Nanobody replacements against the protease Prp

The target is the ribosomal processing cysteine protease Prp from Lactobacillales: MITGTFTRNNRGRIISIEITGHAGFGEEGEDIICAGISTLAYSVLNSIDSLAGFQPIVEIDEVEGGYLYAEMLEDLPQEKVNISQILLESLLVGFKTVKEEYPDYIKIRTINIEE

The starting nanobody, numbered sequentially along the chain, is: QVQLVESGGGLVQAGGSLRLSCAASGSISEIIPMGWYRQAPGKQREVVATSTSSGYAYYADSVKGRFTISRDNDKNTVDLQMNNLKPEDTADYYCRALIVRSDGSAGRYWGQGTQVTVSS

Backbone model:
């Protein structure tokens, strides 16, 4: 099972994502779903760099896979915040789309912080 | 209430070492990132090192190879071993964590800060 955790601040902005759950011996079919989710996540992170113009704080298990954490920078100009939020919201849409077709493989979690 | 308690700062000569420690206490369900930030006089606060429960860590480029973060998920602590310290490492060091409390509410928490001064 893949879990996508989207943390939002009190203004509703996504401030971090955490993707866990594709261990090194997933069931057949789960490998395809893990590859799809990883591609979506990398596309969004690369797009934040290319289109919003900043690099998030990223922790990735490049050896075994099954872990990605990304955290947005603070004190960004509003234009960069706007672009990155559209991209992060599109990642959430992607997770929901995959979950609708493969509900046994995807869990979506939202954490709303108090400030 | 949740709180972060820091220790280990001080004055050290260049090339020396210090170990910072931070403990999270209170009604905690989960800690997602836990780590260290620093702020030098006249500069913006910057990330130094962070760790999630996975055992992997992020390090700022300026500290890679010299600093090591270690996290104990059972004790809710994070330590920063700082080796080969340089005068540019002089700053206030802050522990930071994203904590989900036992009641399901979540927040970002900061410690009080601990001063590290590296003399040449």
């Amino acid at each position: 099972m893949i879990t996508g955790t989207f943390t939002r601040n009190n203004r509703g902005r996504i401030i971090s994502i955490e993707i866990t759950g594709h261990a090194g011996f997933g069931e057949e079919g789960e490998d395809i779903i893990c590859a799809g989710i990883s591609t979506l996540a990398y596309s969004v992170l690369n797009s934040i760099d290319s289109l919003a113009g900043f690099q998030p704080i990223v922790e990735i298990d490049e050896v075994e896979g099954g872990y990605l954490y990304a955290e947005m920078l603070e004190d960004l100009p509003q234009e960069k915040v706007n672009i990155s939020q559209i991209l992060l919201e599109s990642l959430l849409v992607g997770f929901k789309t995959v979950k609708e077709e493969y509900p046994d493989y995807i869990k979506i979690r939202t954490i709303n912080i108090e400030e | 209430q949740v709180q972060l308690v820091e220790s280990g700062g001080g004055l050290v000569q260049a090339g020396g070492s210090l170990r910072l420690s931070c403990a999270a206490s209170g009604s905690i369900s989960e800690i997602i990132p836990m780590g260290w930030y620093r702020q030098a006089p006249g500069k913006q606060r910057e990330v130094v090192a962070t760790s999630t429960s996975s055992g992997y860590a992020y390090y700022a480029d300026s500290v890679k190879g010299r600093f090591t973060i270690s996290r104990d998920n059972d004790k809710n602590t994070v330590d920063l071993q700082m080796n080969n310290l340089k005068p540019e490492d002089t700053a206030d060091y802050y522990c930071r964590a994203l904590i989900v409390r036992s009641d399901g509410s979540a927040g970002r928490y900061w410690g009080q800060g601990t001063q590290v001064t590296v003399s040449s």

Every structure here, and every gain, loss or tie in binding, is computed rather than measured.

The first mutant puts lysine in place of Tyr56, valine in place of Ala57 and isoleucine in place of Leu98, and the starting design is predicted to remain by far the better binder. Tyr56 in CDR2 normally packs against and hydrogen-bonds to target Asp61, Ala57 grazes target Glu59, and Leu98 in CDR3 rests on target Thr7. The mutant has no reliable pose, so its contacts cannot explain the loss.

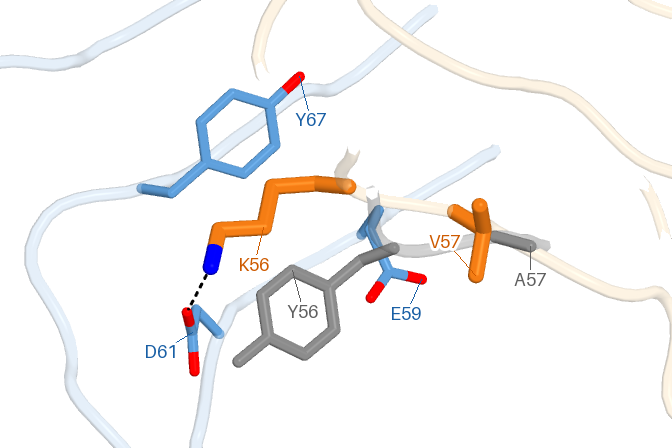
Lysine in place of Tyr56 and valine in place of Ala57 near target Glu59, Asp61 and Tyr67, with old side chains gray, new ones orange and target residues blue. In every panel, a dashed line is a polar contact in that particular model; only those that persist from model to model count as bonds in the text.

Valine in place of Pro33, glycine in place of Ser54 and phenylalanine in place of Arg108 produce tighter predicted binding than the starting design. Val33 in CDR1 still packs on target Tyr69, while Gly54 gives up packing on target Tyr67. Phe108 in CDR3 loses the salt bridges to target Glu74 and Glu115 but stays against Ile15 and Ile113, greasy neighbors that may suit its ring. This mutant becomes the working design.

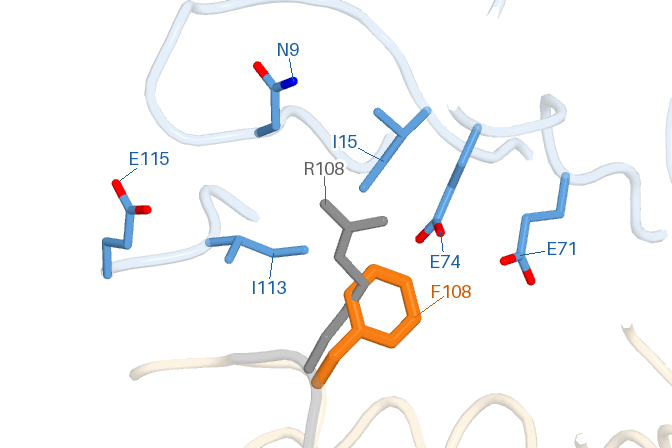
Phenylalanine in place of Arg108, with target Ile15, Glu74, Ile113 and Glu115.

With valine in place of Ile32 and arginine in place of Ala106, modeling suggests a large loss of affinity. In the working design, Ile32 packs on target Ile111, and Ala106 forms a backbone-to-backbone hydrogen bond with target Glu114. No dependable pose emerges, though arginine may be too bulky where the backbones meet.

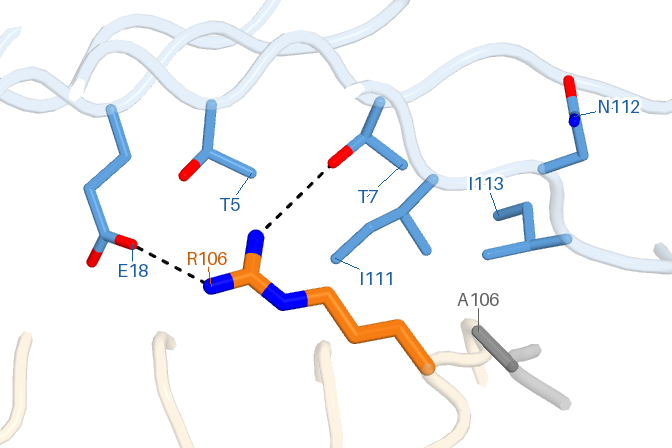
Arginine in place of Ala106, with target Ile111, Asn112 and Ile113.

For tryptophan in place of both Ala106 and Phe108, the predicted binding verdict is much worse. The complex cannot be modeled with confidence. Two large rings may crowd the stretch of CDR3 that lies against target Ile15, Ile113 and Glu114.

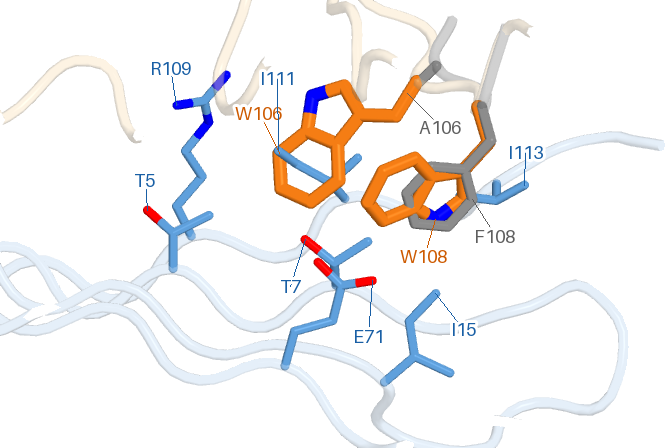
Tryptophan in place of Ala106 and Phe108, laid onto the working design's pose near target Ile15, Ile111 and Ile113.

If tryptophan goes in place of Tyr56, leucine in place of Val100 and tyrosine in place of Phe108, the working design is expected to stay far ahead. Tyr56 fits against target Ile60, Asp61 and Tyr67, Val100 skims target Arg109 and Ile111, and Phe108 covers target Ile15 and Ile113. All three side chains grow, but without a trustworthy pose the cause is unclear.

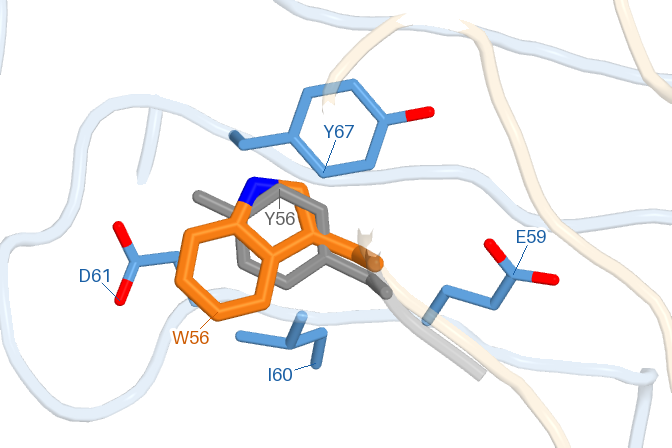
Tryptophan in place of Tyr56, with target Glu59, Ile60, Asp61 and Tyr67.

Alanine in place of Thr52 and tyrosine in place of Leu98 give predicted binding about equal to the working design's. Ala52 in CDR2 loses the side-chain hydrogen bonds to target Glu59 and Tyr67 but keeps its packing and its backbone bond to Glu59. Tyr98 adds a hydrogen bond to target Thr7, and binder Ser53 gains one to target Glu18. Gains and losses may cancel, and neither replacement is kept.

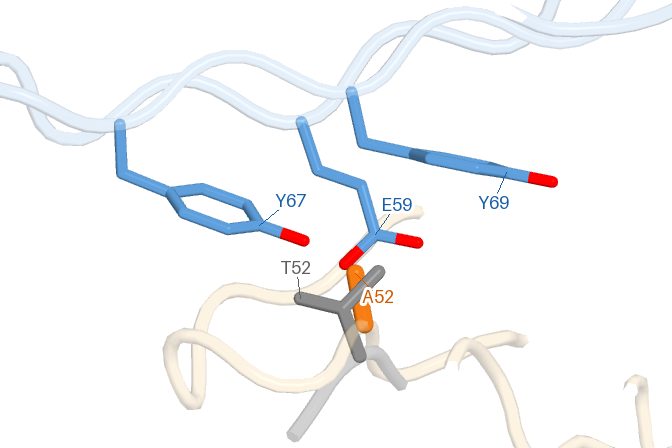
Alanine in place of Thr52, with target Glu59, Tyr67 and Tyr69.

With tyrosine in place of Arg101 and serine in place of Ala106, the modeled binder loses affinity. Ser106 keeps the backbone bond to target Glu114 and adds a hydrogen bond to the backbone of target Asn112. Arg101 only brushes Glu114, and Tyr101 makes no lasting contact. The contacts do not readily explain the drop, though removing a positive charge near an acidic surface could contribute.

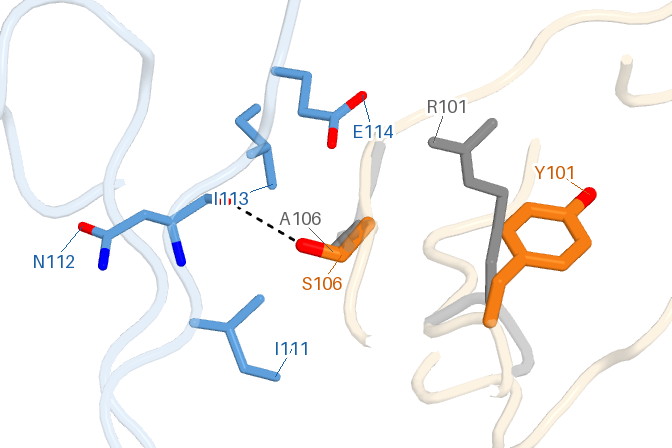
Serine in place of Ala106 and tyrosine in place of Arg101, with target Asn112, Ile113 and Glu114.

For glutamate in place of Ile32 and phenylalanine in place of Tyr56, the computed verdict is much weaker binding. No reliable pose is found. Glutamate brings a charge to a position that packs on target Ile111, and phenylalanine lacks the hydroxyl that could bond to target Asp61, so either might be responsible.

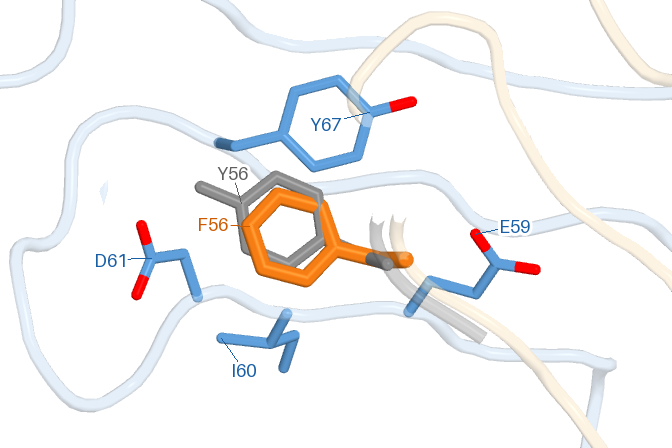
Phenylalanine in place of Tyr56, with target Ile60, Asp61 and Tyr67.

If serine goes in place of Thr52 and glycine in place of Ala106, the working design is predicted to be outperformed. Ser52 keeps the hydrogen bonds to target Glu59 and Tyr67 and still packs on Tyr69, while binder Ser53 gains a bond to target Glu18. Gly106 loses the backbone bond and only grazes target Ile113 and Glu114. Smaller residues may let the loops settle better, though neither can be credited alone. Both are carried forward.

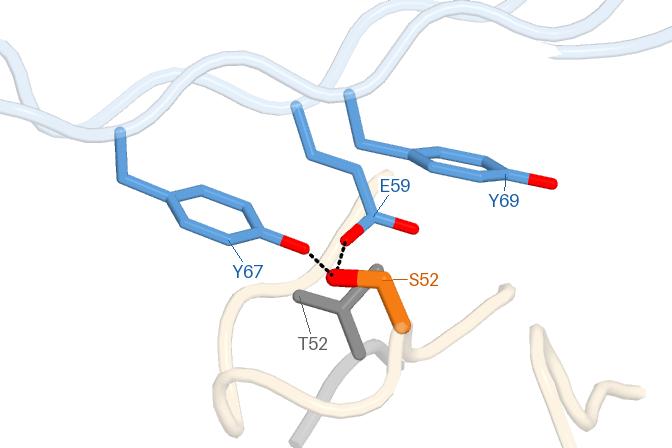
Serine in place of Thr52, with target Glu59, Tyr67 and Tyr69.

Proline in place of Ala57 and lysine in place of Phe108 produce tighter predicted binding than the working design. Phe108 lies against target Ile15, Glu71 and Glu74, whereas Lys108 forms salt bridges with Glu74 and Glu115, a natural match for these acids. Pro57, like alanine, hardly meets target Glu59, but it may stiffen CDR2, where Ser51 and Ser53 gain hydrogen bonds to target Glu59 and Tyr67. Both replacements join the working design.

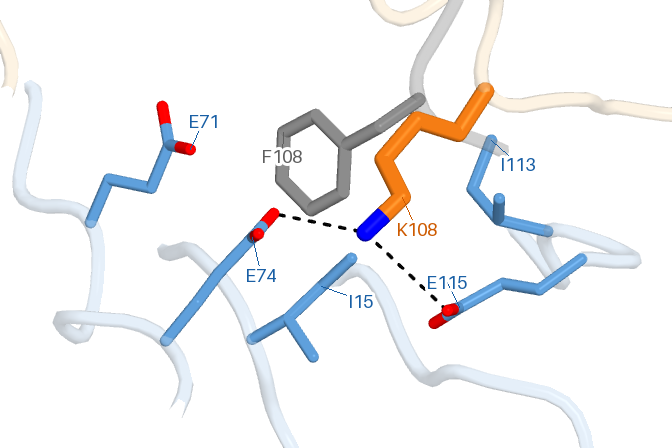
Lysine in place of Phe108, with target Ile15, Glu71, Glu74 and Glu115.

With lysine in place of Glu30 and leucine in place of Gly107, modeling suggests that affinity falls. Glu30 in CDR1 forms a salt bridge with target Arg109, while Lys30 merely skims target Glu18 and Ile111. Leu107 touches the target as lightly as glycine does, and binder Val100 loses its packing on target Ile111. The charge reversal is a plausible cause.

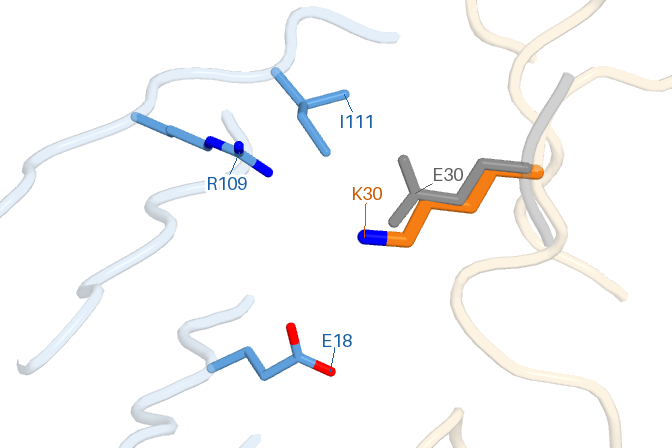
Lysine in place of Glu30, with target Glu18, Arg109 and Ile111.

For leucine in place of Ile32 and aspartate in place of Val100, the predicted verdict is weaker binding. Ile32 spans target Tyr69 and Ile111, but Leu32 reaches only Ile111. Val100 also packs on Ile111, which the charged Asp100 scarcely contacts. Both changes appear to thin the same hydrophobic patch.

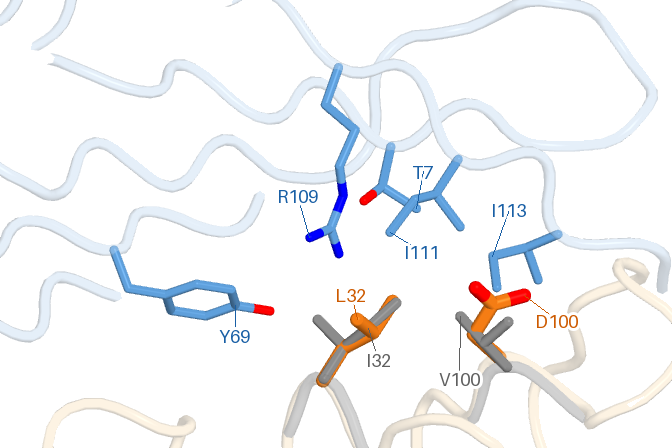
Leucine in place of Ile32 and aspartate in place of Val100, with target Tyr69 and Ile111.

If leucine goes in place of Val33 and asparagine in place of Tyr56, the working design is expected to remain much the better binder. Leu33 still packs on target Tyr69. Asn56 makes only a backbone bond with target Ile60, giving up tyrosine's hydrogen bond to Asp61 and its packing on Glu59, Ile60, Asp61 and Tyr67. Losing the ring is the likelier explanation.

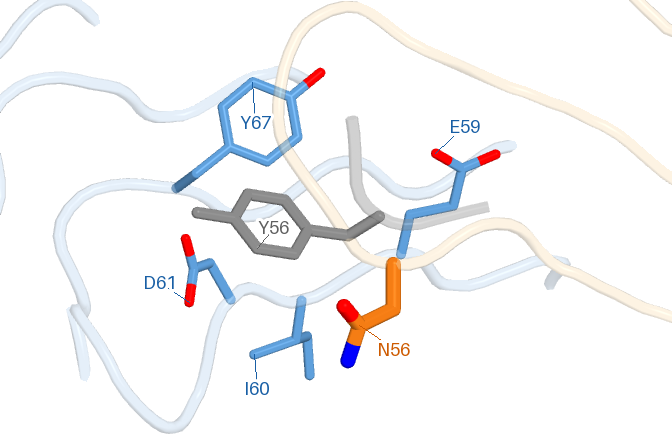
Asparagine in place of Tyr56, with target Glu59, Ile60, Asp61 and Tyr67.

Isoleucine in place of both Ser52 and Tyr56, with glutamine in place of Arg101, produces far looser predicted binding than the working design. The pose is too uncertain to read. Isoleucine's side chain cannot supply the hydrogen bonds that Ser52 makes to target Glu59 and Tyr67, or that Tyr56 makes to target Asp61.

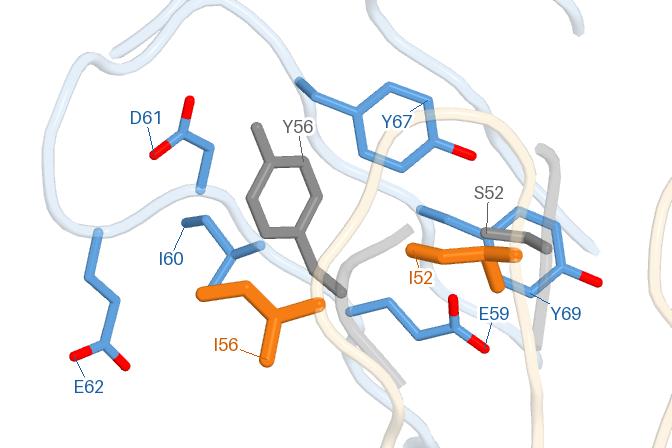
Isoleucine in place of Tyr56 and Ser52, laid onto the working design's pose near target Glu59, Asp61 and Tyr67.

With asparagine in place of Ser52, lysine in place of Tyr56 and threonine in place of Tyr58, modeled affinity drops sharply. No convincing pose forms. The mutant alters three CDR2 contacts at once, including Tyr58's packing on target Ile57, and a positive charge near target Asp61 does not rescue it.

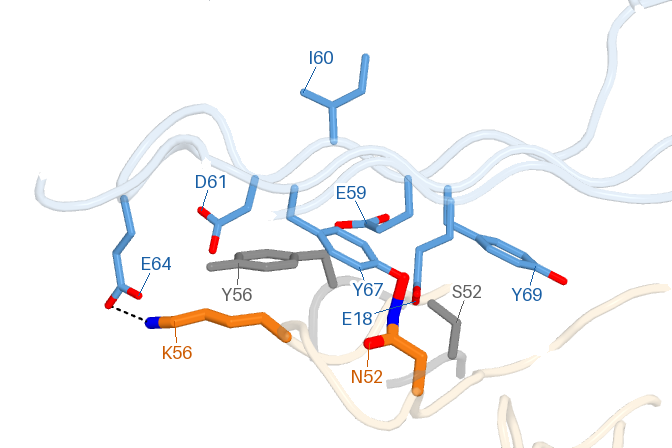
Lysine in place of Tyr56 and asparagine in place of Ser52, with target Glu59, Asp61 and Tyr67.

For leucine in place of Pro57 and arginine in place of Ile99, the predicted binding verdict is much worse, and the model settles on no clear pose. Pro57 and Ile99 only graze target Glu59 and Ile113, respectively, so direct contacts do not explain this. A change in loop shape is possible.

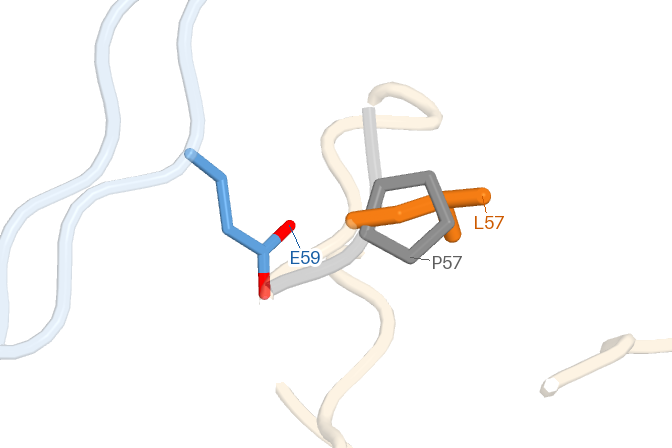
Leucine in place of Pro57, laid onto the working design's pose near target Glu59.

The best design overall carries Val33, Ser52, Gly54, Pro57, Gly106 and Lys108, and is predicted to bind far better than the start, with a confidently modeled interface: QVQLVESGGGLVQAGGSLRLSCAASGSISEIIVMGWYRQAPGKQREVVATSSSGGYPYYADSVKGRFTISRDNDKNTVDLQMNNLKPEDTADYYCRALIVRSDGSGGKYWGQGTQVTVSS

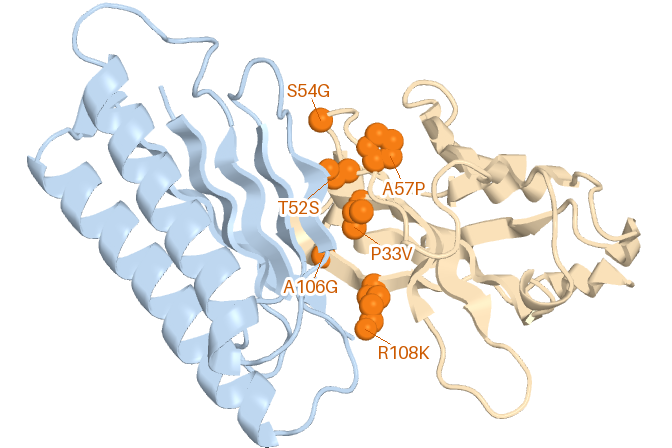
The final complex, with the target pale blue, the binder pale orange and side chains that differ from the start as orange spheres.

The predictions favor a CDR2 that hydrogen-bonds to target Glu59 and Tyr67 through small polar residues at binder positions 50 to 53, with tyrosine at 56 against target Asp61. Every mutant lacking that tyrosine fares far worse, although each has other replacements too. Binder Val47 and Tyr58 cover target Ile57, while Ile32, Val33 and Val100 supply hydrophobic packing on target Tyr69 and Ile111.

Complementary charges complete the modeled interface: binder Glu30 pairs with target Arg109, and binder Arg96 and Lys108 with target Glu71, Glu74 and Glu115. Position 106 appears best kept small, and in the final model its glycine makes backbone bonds with target Asn112 and Glu114. The predictions argue against bulk there, valine or leucine at 57, acidic residues at 32 or 100, and charge reversal at 30, though all these lessons come from combined replacements.